# Designing a minibinder for an eL8/eL30-family protein

The target is a ribosomal protein eL8/eL30/eS12/Gadd45 domain-containing protein from Eubacteriales.

Target sequence: MRPDKVLSMIGIAARAGSIASGEFSTEKAVKGGKACLVILAKDASQNTRKHFSDMCGYRHIPLYEYADKKQLGNCIGKECRASMAVTDQNLAGAIVKKLTETEQLNNGGNR

Starting binder sequence: QKYEELKNKILKLILSGYDEEILKLAEKQNYEEAKIYIEVIIDIALEKMDPSSPFFKRIIRILKKMKKIADKLEEKENQ

Co-folded model of the target and the binder:
């Protein structure tokens, strides 16, 4: 089985000290100007989605929904995580690039 | 081609124990080139994902330092 490259890249970013995970830490990173990218689990609550969507939209921070809470938590060696922020601009850019490539493939498959 | 050449060069330097030379090479680049270094190092980390491995730990250490180099280059180019 081929490992998920987006989740693997998030795991690398976590080991490089560039992930804030969990609602409190994600929000702190966004409000503190440290968040370069926010990732939400697709099974995050509507309240969580609206909260971060509004916050990131106001601050012009890229926001993507990807995987589920269990997958996001596991890729950084933790339990379920509904939200996380990437706090390094270059790691965020690399992850967004891969997210966009994966999104194009999934959109083609969903049609 | 430039990407694969850089990747092979960086991998050879890591395998030879010349981690600091990679950082010296990156410091001579502009910001856009430093971002390519980061992408290459991530690719190597993805291929060598064994968290218990000293080799993987060295790659992560190089990545951490490379992030700082890229930030410095961006700041310098904005002055």
């Amino acid at each position: 089985m081929r490992p998920d490259k987006v989740l693997s890249m998030i795991g690398i970013a976590a080991r490089a000290g560039s992930i804030a995970s969990g609602e409190f830490s994600t929000e702190k990173a966004v409000k503190g100007g440290k968040a370069c990218l926010v990732i939400l689990a697709k099974d995050a609550s509507q309240n969580t989605r609206k909260h971060f969507s509004d916050m990131c939209g106001y601050r012009h921070i890229p926001l993507y929904e990807y995987a589920d809470k269990k997958q996001l938590g596991n890729c950084i060696g933790k339990e379920c995580r509904a939200s996380m922020a990437v706090t390094d601009q270059n790691l965020a850019g690399a992850i967004v690039k891969k997210l966009t490539e994966t999104e194009q493939l999934n959109n083609g498959g969903n049609r | 081609q430039k990407y694969e050449e850089l990747k092979n060069k960086i991998l050879k330097l890591i395998l030879s124990g010349y981690d600091e030379e990679i950082l010296k090479l990156a410091e001579k680049q502009n910001y856009e080139e430093a971002k390519i270094y980061i992408e290459v190092i991530i690719d190597i980390a993805l291929e060598k994902m064994d968290p218990s491995s000293p080799f993987f730990k060295r790659i992560i250490r190089i990545l951490k330092k490379m992030k700082k180099i890229a930030d410095k280059l961006e700041e310098k180019e904005n002055q």

Every structure and binding effect here is a computer prediction, not a measurement.

## The binder's loop and neighbouring helices

The first candidate swaps the binder's proline 51, which rests against the target's Arg15, to glutamate. How does predicted binding change?

It stays about as it is, so the starting design remains the current lead. Glu51 keeps the contact and adds a salt bridge to Arg15, perhaps worth little because water competes for both charges.

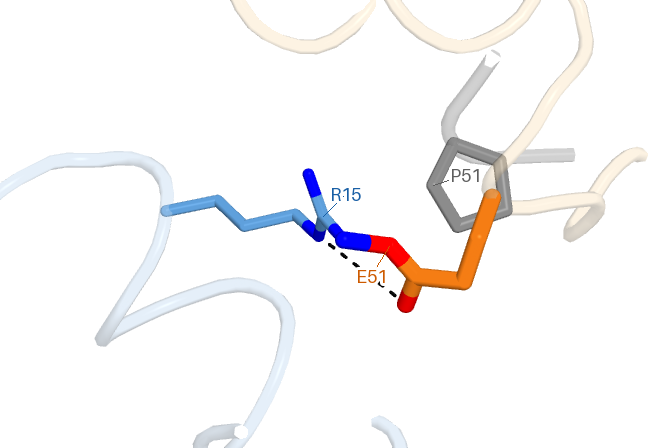
Proline 51 (gray) to glutamate (orange), beside the target's Arg15 (blue). The close-ups each come from a single predicted structure, whose polar contacts are dashed; a bond that most other predictions lack is treated as absent in the text.

Next come leucine 46 to valine and lysine 67 to methionine. Leu46 touches the target's Ser8, Met9 and Ile12, while Lys67 lies against its Asp88 and Leu91 and hydrogen-bonds to Ser18 and the Ala16 backbone. Is this an upgrade?

Yes, it is a predicted upgrade, and both swaps carry forward. Val46 meets the target's Lys5 and Ser8, Met67 keeps the packing without the hydrogen bonds, and the binder's Phe56 reaches target Ile12. The helices may settle more snugly, though this pair cannot show which swap matters.

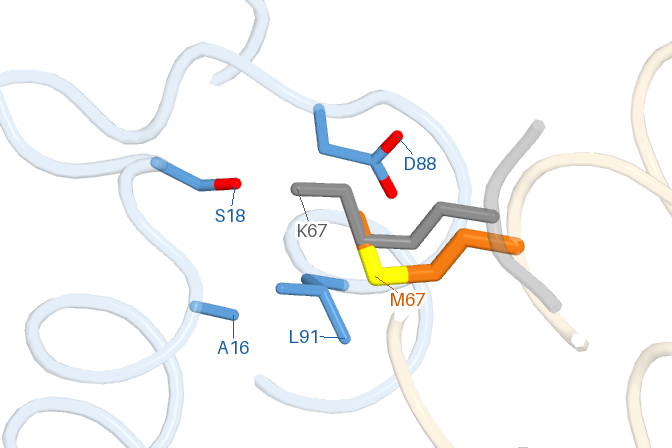
Lysine 67 to methionine, with target Ala16, Ser18, Asp88 and Leu91.

Val46 sits against the target's Lys5 and Ser8, and Ile60 against its Ile12 and Arg15. Which way does affinity move with valine 46 to glutamine and isoleucine 60 to glutamate?

Sharply downward in the prediction, with no reliable bound arrangement. Two nonpolar contacts turn polar, which probably makes them costlier to bury.

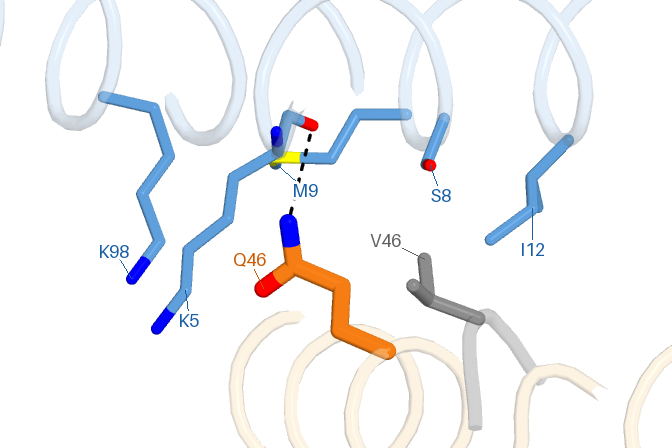
Valine 46 to glutamine, near target Lys5, Ser8, Met9 and Ile12.

Ile38 touches the target's Asn90, and the loop residue Met49 covers its Ser8 and Ile12. Do isoleucine 38 to aspartate and methionine 49 to glutamine improve recognition?

No, predicted recognition worsens greatly, and the binder cannot be placed with confidence. Lost hydrophobic packing at either site could be responsible.

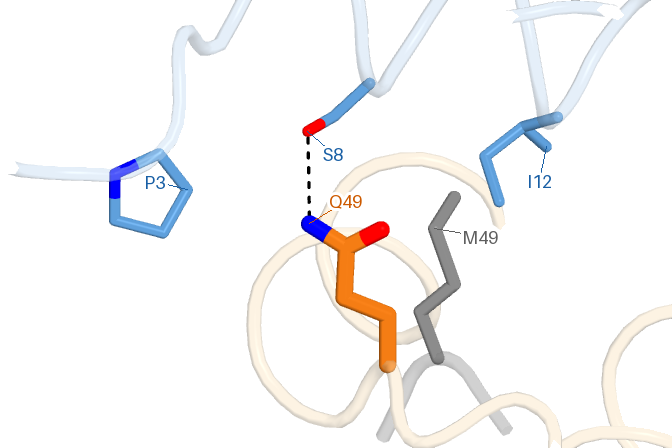
Methionine 49 to glutamine, near target Pro3, Ser8 and Ile12.

## Around the target's Leu91

Leu63, on the binder's fourth helix, nestles against the target's Leu91. Briefly, what does leucine 63 to tryptophan do to binding?

It severely erodes predicted binding, and no convincing complex emerges. The double ring is probably too large for the space leucine fills.

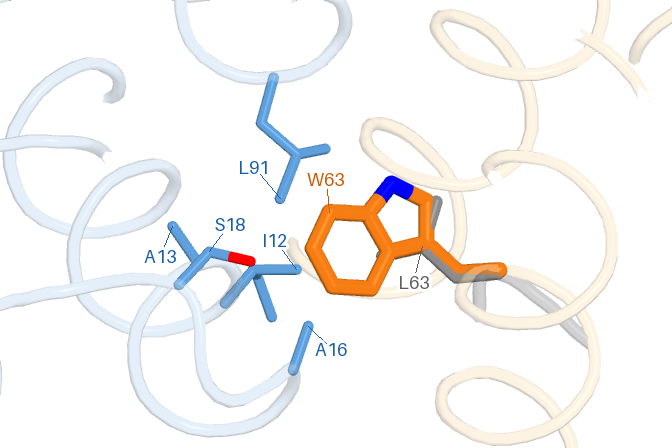
Leucine 63 to tryptophan, overlaid on the earlier pose, with target Ile12, Ala16 and Leu91.

Tyr31, on the third helix, hydrogen-bonds to the target's Asn90, and Leu63 meets its Leu91. Is tyrosine 31 to threonine with leucine 63 to valine an upgrade on the current lead?

No, it is a large predicted downgrade. Thr31 has no lasting contact, and Val63 only grazes Leu91. The binder's Met67 gains a backbone hydrogen bond to Asn90, but its Ile42 leaves Leu91, and its Met49 and Phe56 leave target Ile12. The shorter side chains seem to loosen packing well beyond their own sites.

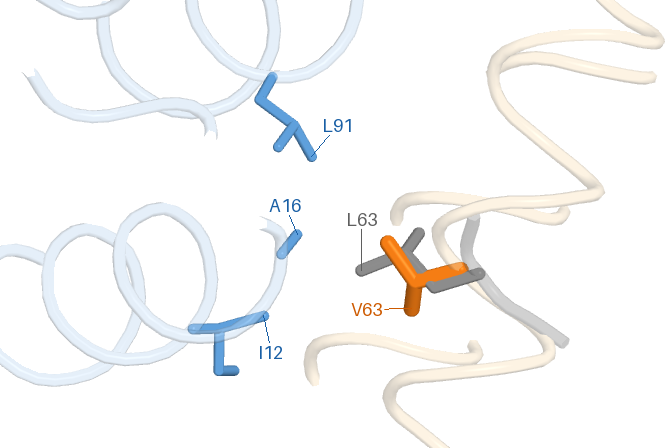
Leucine 63 to valine, with target Ile12, Ala16 and Leu91.

The third helix also sets Ile42 against the target's Met9 and Leu91. Where does affinity go with isoleucine 42 to tyrosine?

Computed affinity falls steeply. Yet Tyr42 keeps both partners, adds the target's Ile12, Ala94 and Ile95, and hydrogen-bonds to the Met9 backbone. These contacts do not explain the loss, although crowding is plausible.

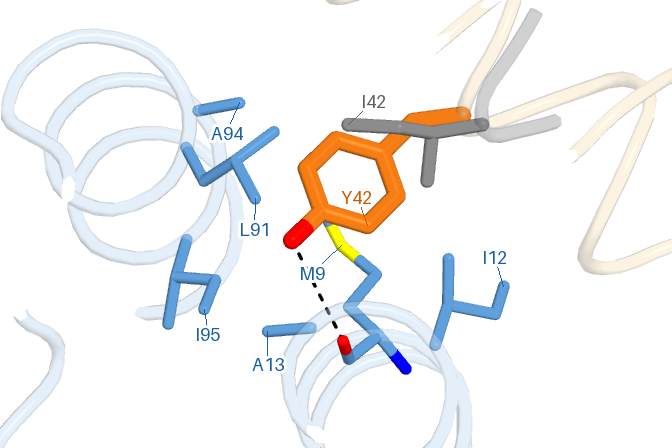
Isoleucine 42 to tyrosine, among target Met9, Ile12, Leu91, Ala94 and Ile95.

## Along the target's first helix

The binder's small Ala45 touches the target's Ile12. Does alanine 45 to methionine confer better recognition?

No, predicted recognition is essentially unaffected, and alanine stays. Met45 still touches Ile12. The binder's Glu47 gains a salt bridge to target Lys5, and its Pro51 a backbone hydrogen bond to target Arg15. However, Ile42 loses target Leu91 and Met49 loses target Ser8 and Ile12, so gains and losses may cancel.

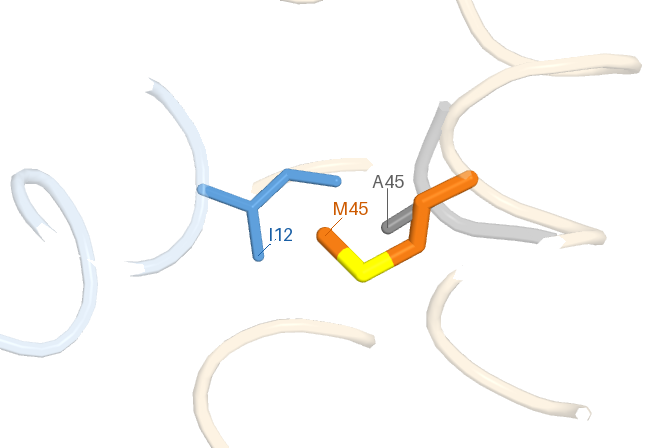
Alanine 45 to methionine, beside target Ile12.

Next door, Val46 contacts the target's Lys5 and Ser8. In short, how does valine 46 to phenylalanine affect binding?

It erodes modelled binding. The ring keeps both contacts and reaches the target's Pro3, but the binder's Phe56 and Ile60 part from target Ile12. Bulk here may lever the neighbouring helix away.

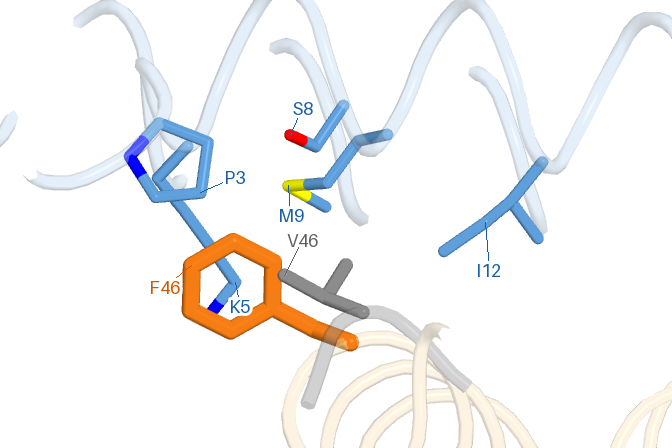
Valine 46 to phenylalanine, near target Pro3, Lys5, Ser8 and Ile12.

## Near the target's Gln89 and Asn90

Ala70, on the fourth helix, just brushes the target's Asn90. Is alanine 70 to glutamine an upgrade?

No, the prediction is a major downgrade. Gln70 makes no better contact, and the binder's Tyr31 loses its hydrogen bond to Asn90, although Met49 picks up target Gly11. The longer side chain may disturb the fit, but the contacts hardly account for so large a drop.

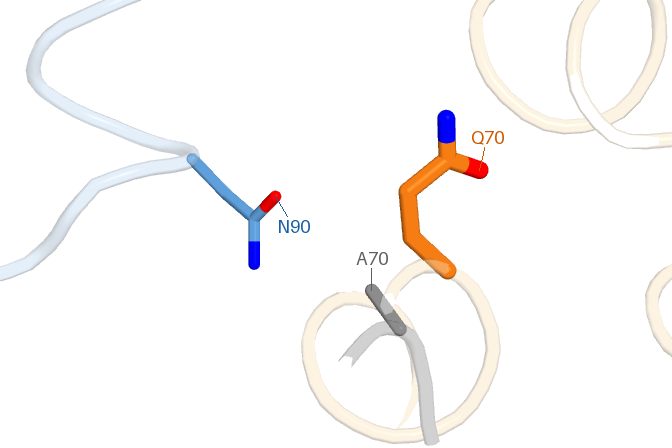
Alanine 70 to glutamine, beside target Asn90.

Tyrosine 31 to alanine removes the side chain that makes that hydrogen bond to the target's Asn90. In which direction does affinity move?

Nowhere much: predicted affinity stays put, and the swap is not kept. Ala31 has no stable contact, but the binder's Lys35 gains a hydrogen bond to Asn90 and its Met67 a backbone one, possibly compensating. This suggests that the earlier loss with Thr31 and Val63 owes more to the valine.

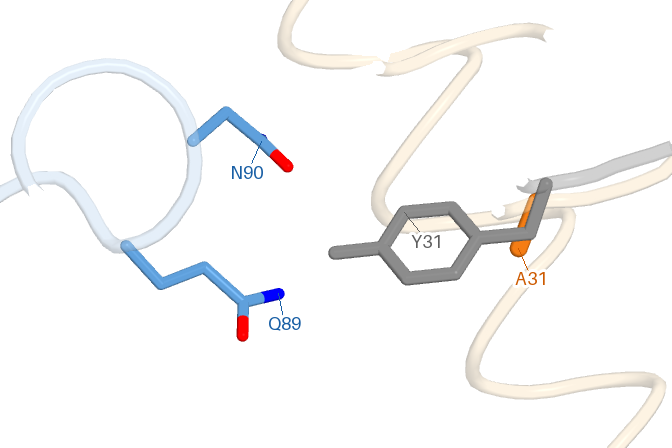
Tyrosine 31 to alanine, with target Gln89 and Asn90.

Leu63 leans on the target's Leu91, and Glu74, farther along the same helix, hydrogen-bonds to target Gln89. Does recognition improve with leucine 63 to aspartate and glutamate 74 to serine?

No, computed recognition is far poorer, with no trustworthy placement of the binder. A charge in a hydrophobic site is the likelier cause, though losing Glu74 may contribute.

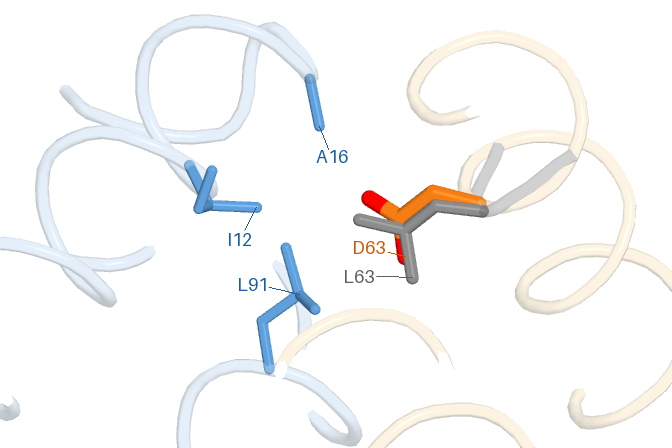
Leucine 63 to aspartate, overlaid on the earlier pose, with target Ile12, Ala16 and Leu91.

Another candidate returns to Ala70 and its glancing contact with the target's Asn90. Put briefly, what does alanine 70 to leucine do?

It weakens predicted binding. Leu70 does pack against Asn90, but the binder's Met49 loses target Ser8. Since polar and nonpolar replacements both fare worse, small size is probably what suits this position.

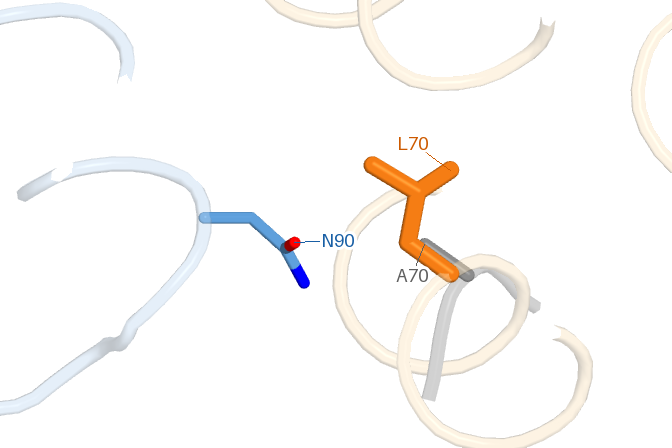
Alanine 70 to leucine, beside target Asn90.

## The hydrophobic centre and the Asp88 edge

Ile42 spans the target's Met9 and Leu91, and Met49 its Ser8 and Ile12. Is isoleucine 42 to alanine with methionine 49 to proline an upgrade?

No, it is modelled as a steep downgrade. Ala42 reaches only Met9, and Pro49 holds no consistent contact. The binder's Asp43 gains a salt bridge to target Lys98 and Val46 touches Met9, apparently too little to replace the lost packing.

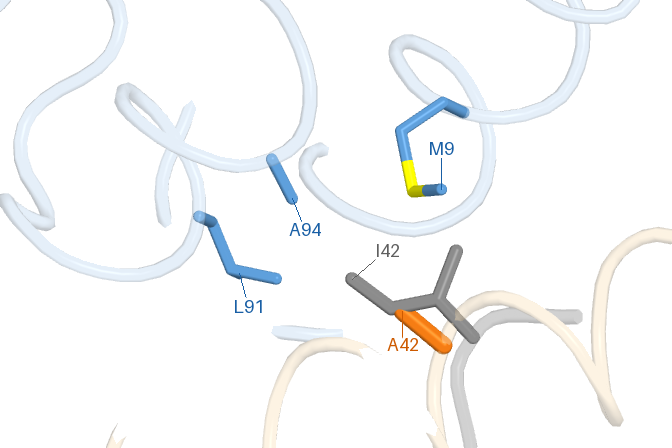
Isoleucine 42 to alanine, with target Met9, Leu91 and Ala94.

In the current lead, Asp71 on the fourth helix hydrogen-bonds to the target's Gln89 and Asn90 and lies close to its Asp88. Which way does aspartate 71 to lysine move affinity?

Upward, by prediction, and this candidate becomes the current lead. Lys71 forms no persistent contact with the target, so the gain probably comes from ending the repulsion between two negative charges, even at the price of the hydrogen bonds.

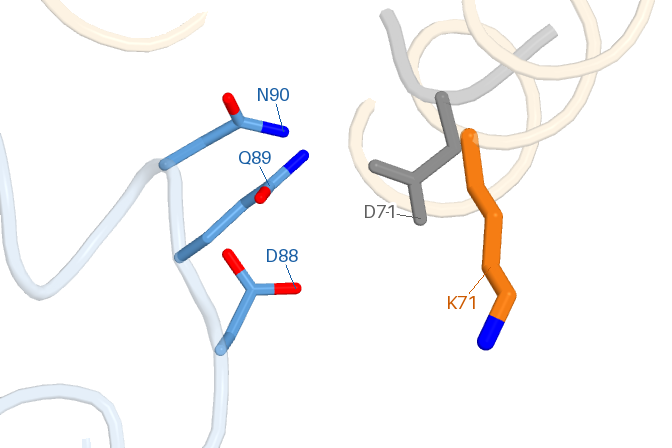
Aspartate 71 to lysine, with target Asp88, Gln89 and Asn90.

Val46 still meets the target's Lys5 and Ser8, while Lys64, on the fourth helix, rests on target Ala16. Do valine 46 to phenylalanine and lysine 64 to isoleucine improve recognition?

No, recognition is expected to be much worse. Phe46 again adds target Pro3 and Ile64 keeps Ala16, but the binder's Pro51 and Phe56 lose target Arg15, and Phe56 also loses target Ile12. This echoes Phe46 alone, though Ile64 may add to the cost.

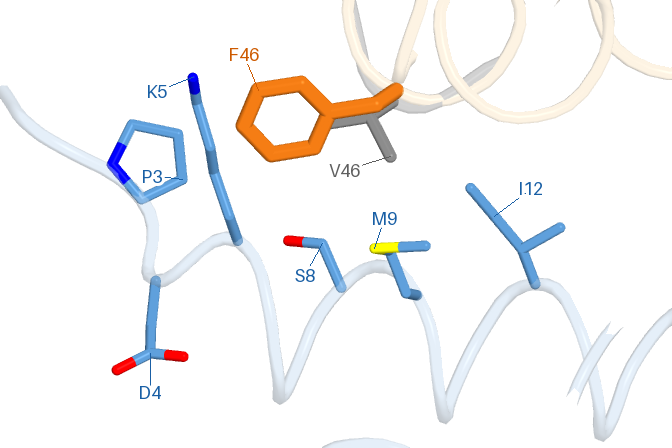
Valine 46 to phenylalanine, near target Pro3, Asp4, Lys5 and Ser8.

Met67 now lies against the target's Ala16, Asp88 and Leu91. How does methionine 67 to lysine, a reversal, change binding?

It leaves predicted binding about as is, so methionine stays. Lys67 regains its hydrogen bonds to target Ser18 and the Ala16 backbone while touching Asp88 and Leu91, and the binder's Leu63 reaches Ala16. Either long side chain seems to serve. That hints that Val46 supplies the earlier paired gain, although position 71 has since changed.

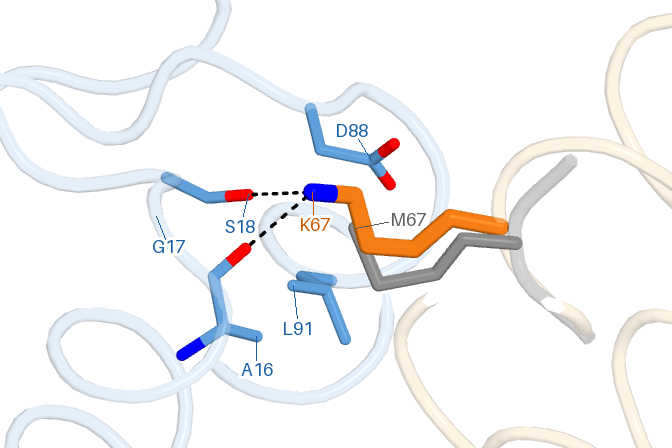
Methionine 67 to lysine, with target Ala16, Ser18, Asp88 and Leu91.

## The whole interface

The best design carries leucine 46 to valine, lysine 67 to methionine and aspartate 71 to lysine. It is predicted to bind far better than the start, with a confidently modelled interface.

Final sequence: QKYEELKNKILKLILSGYDEEILKLAEKQNYEEAKIYIEVIIDIAVEKMDPSSPFFKRIIRILKKMMKIAKKLEEKENQ

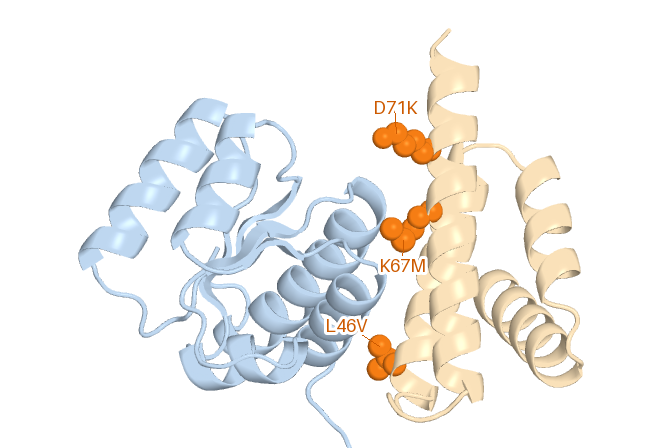
The final complex, with the target pale blue, the binder pale orange and the changed side chains as orange spheres.

The predictions favor a closely fitted nonpolar surface over the target's Met9, Ile12 and Leu91. The binder's Ile42 and Leu63 appear central and suit medium-sized aliphatic side chains. Its Ile38, Met49 and Ile60 also seem best left hydrophobic, though that evidence comes from paired swaps. Contact between its Phe56 and target Ile12 looks worth preserving.

Elsewhere on the binder, they favor a compact residue such as valine at 46, alanine at 70, methionine or lysine at 67, and lysine over aspartate at 71, near the target's Asp88. Positions 31, 45 and 51 each tolerate the single swap tried.

They disfavor large rings at 42, 46 and 63, shortened or charged side chains in the hydrophobic centre, and new contacts bought at the expense of existing packing.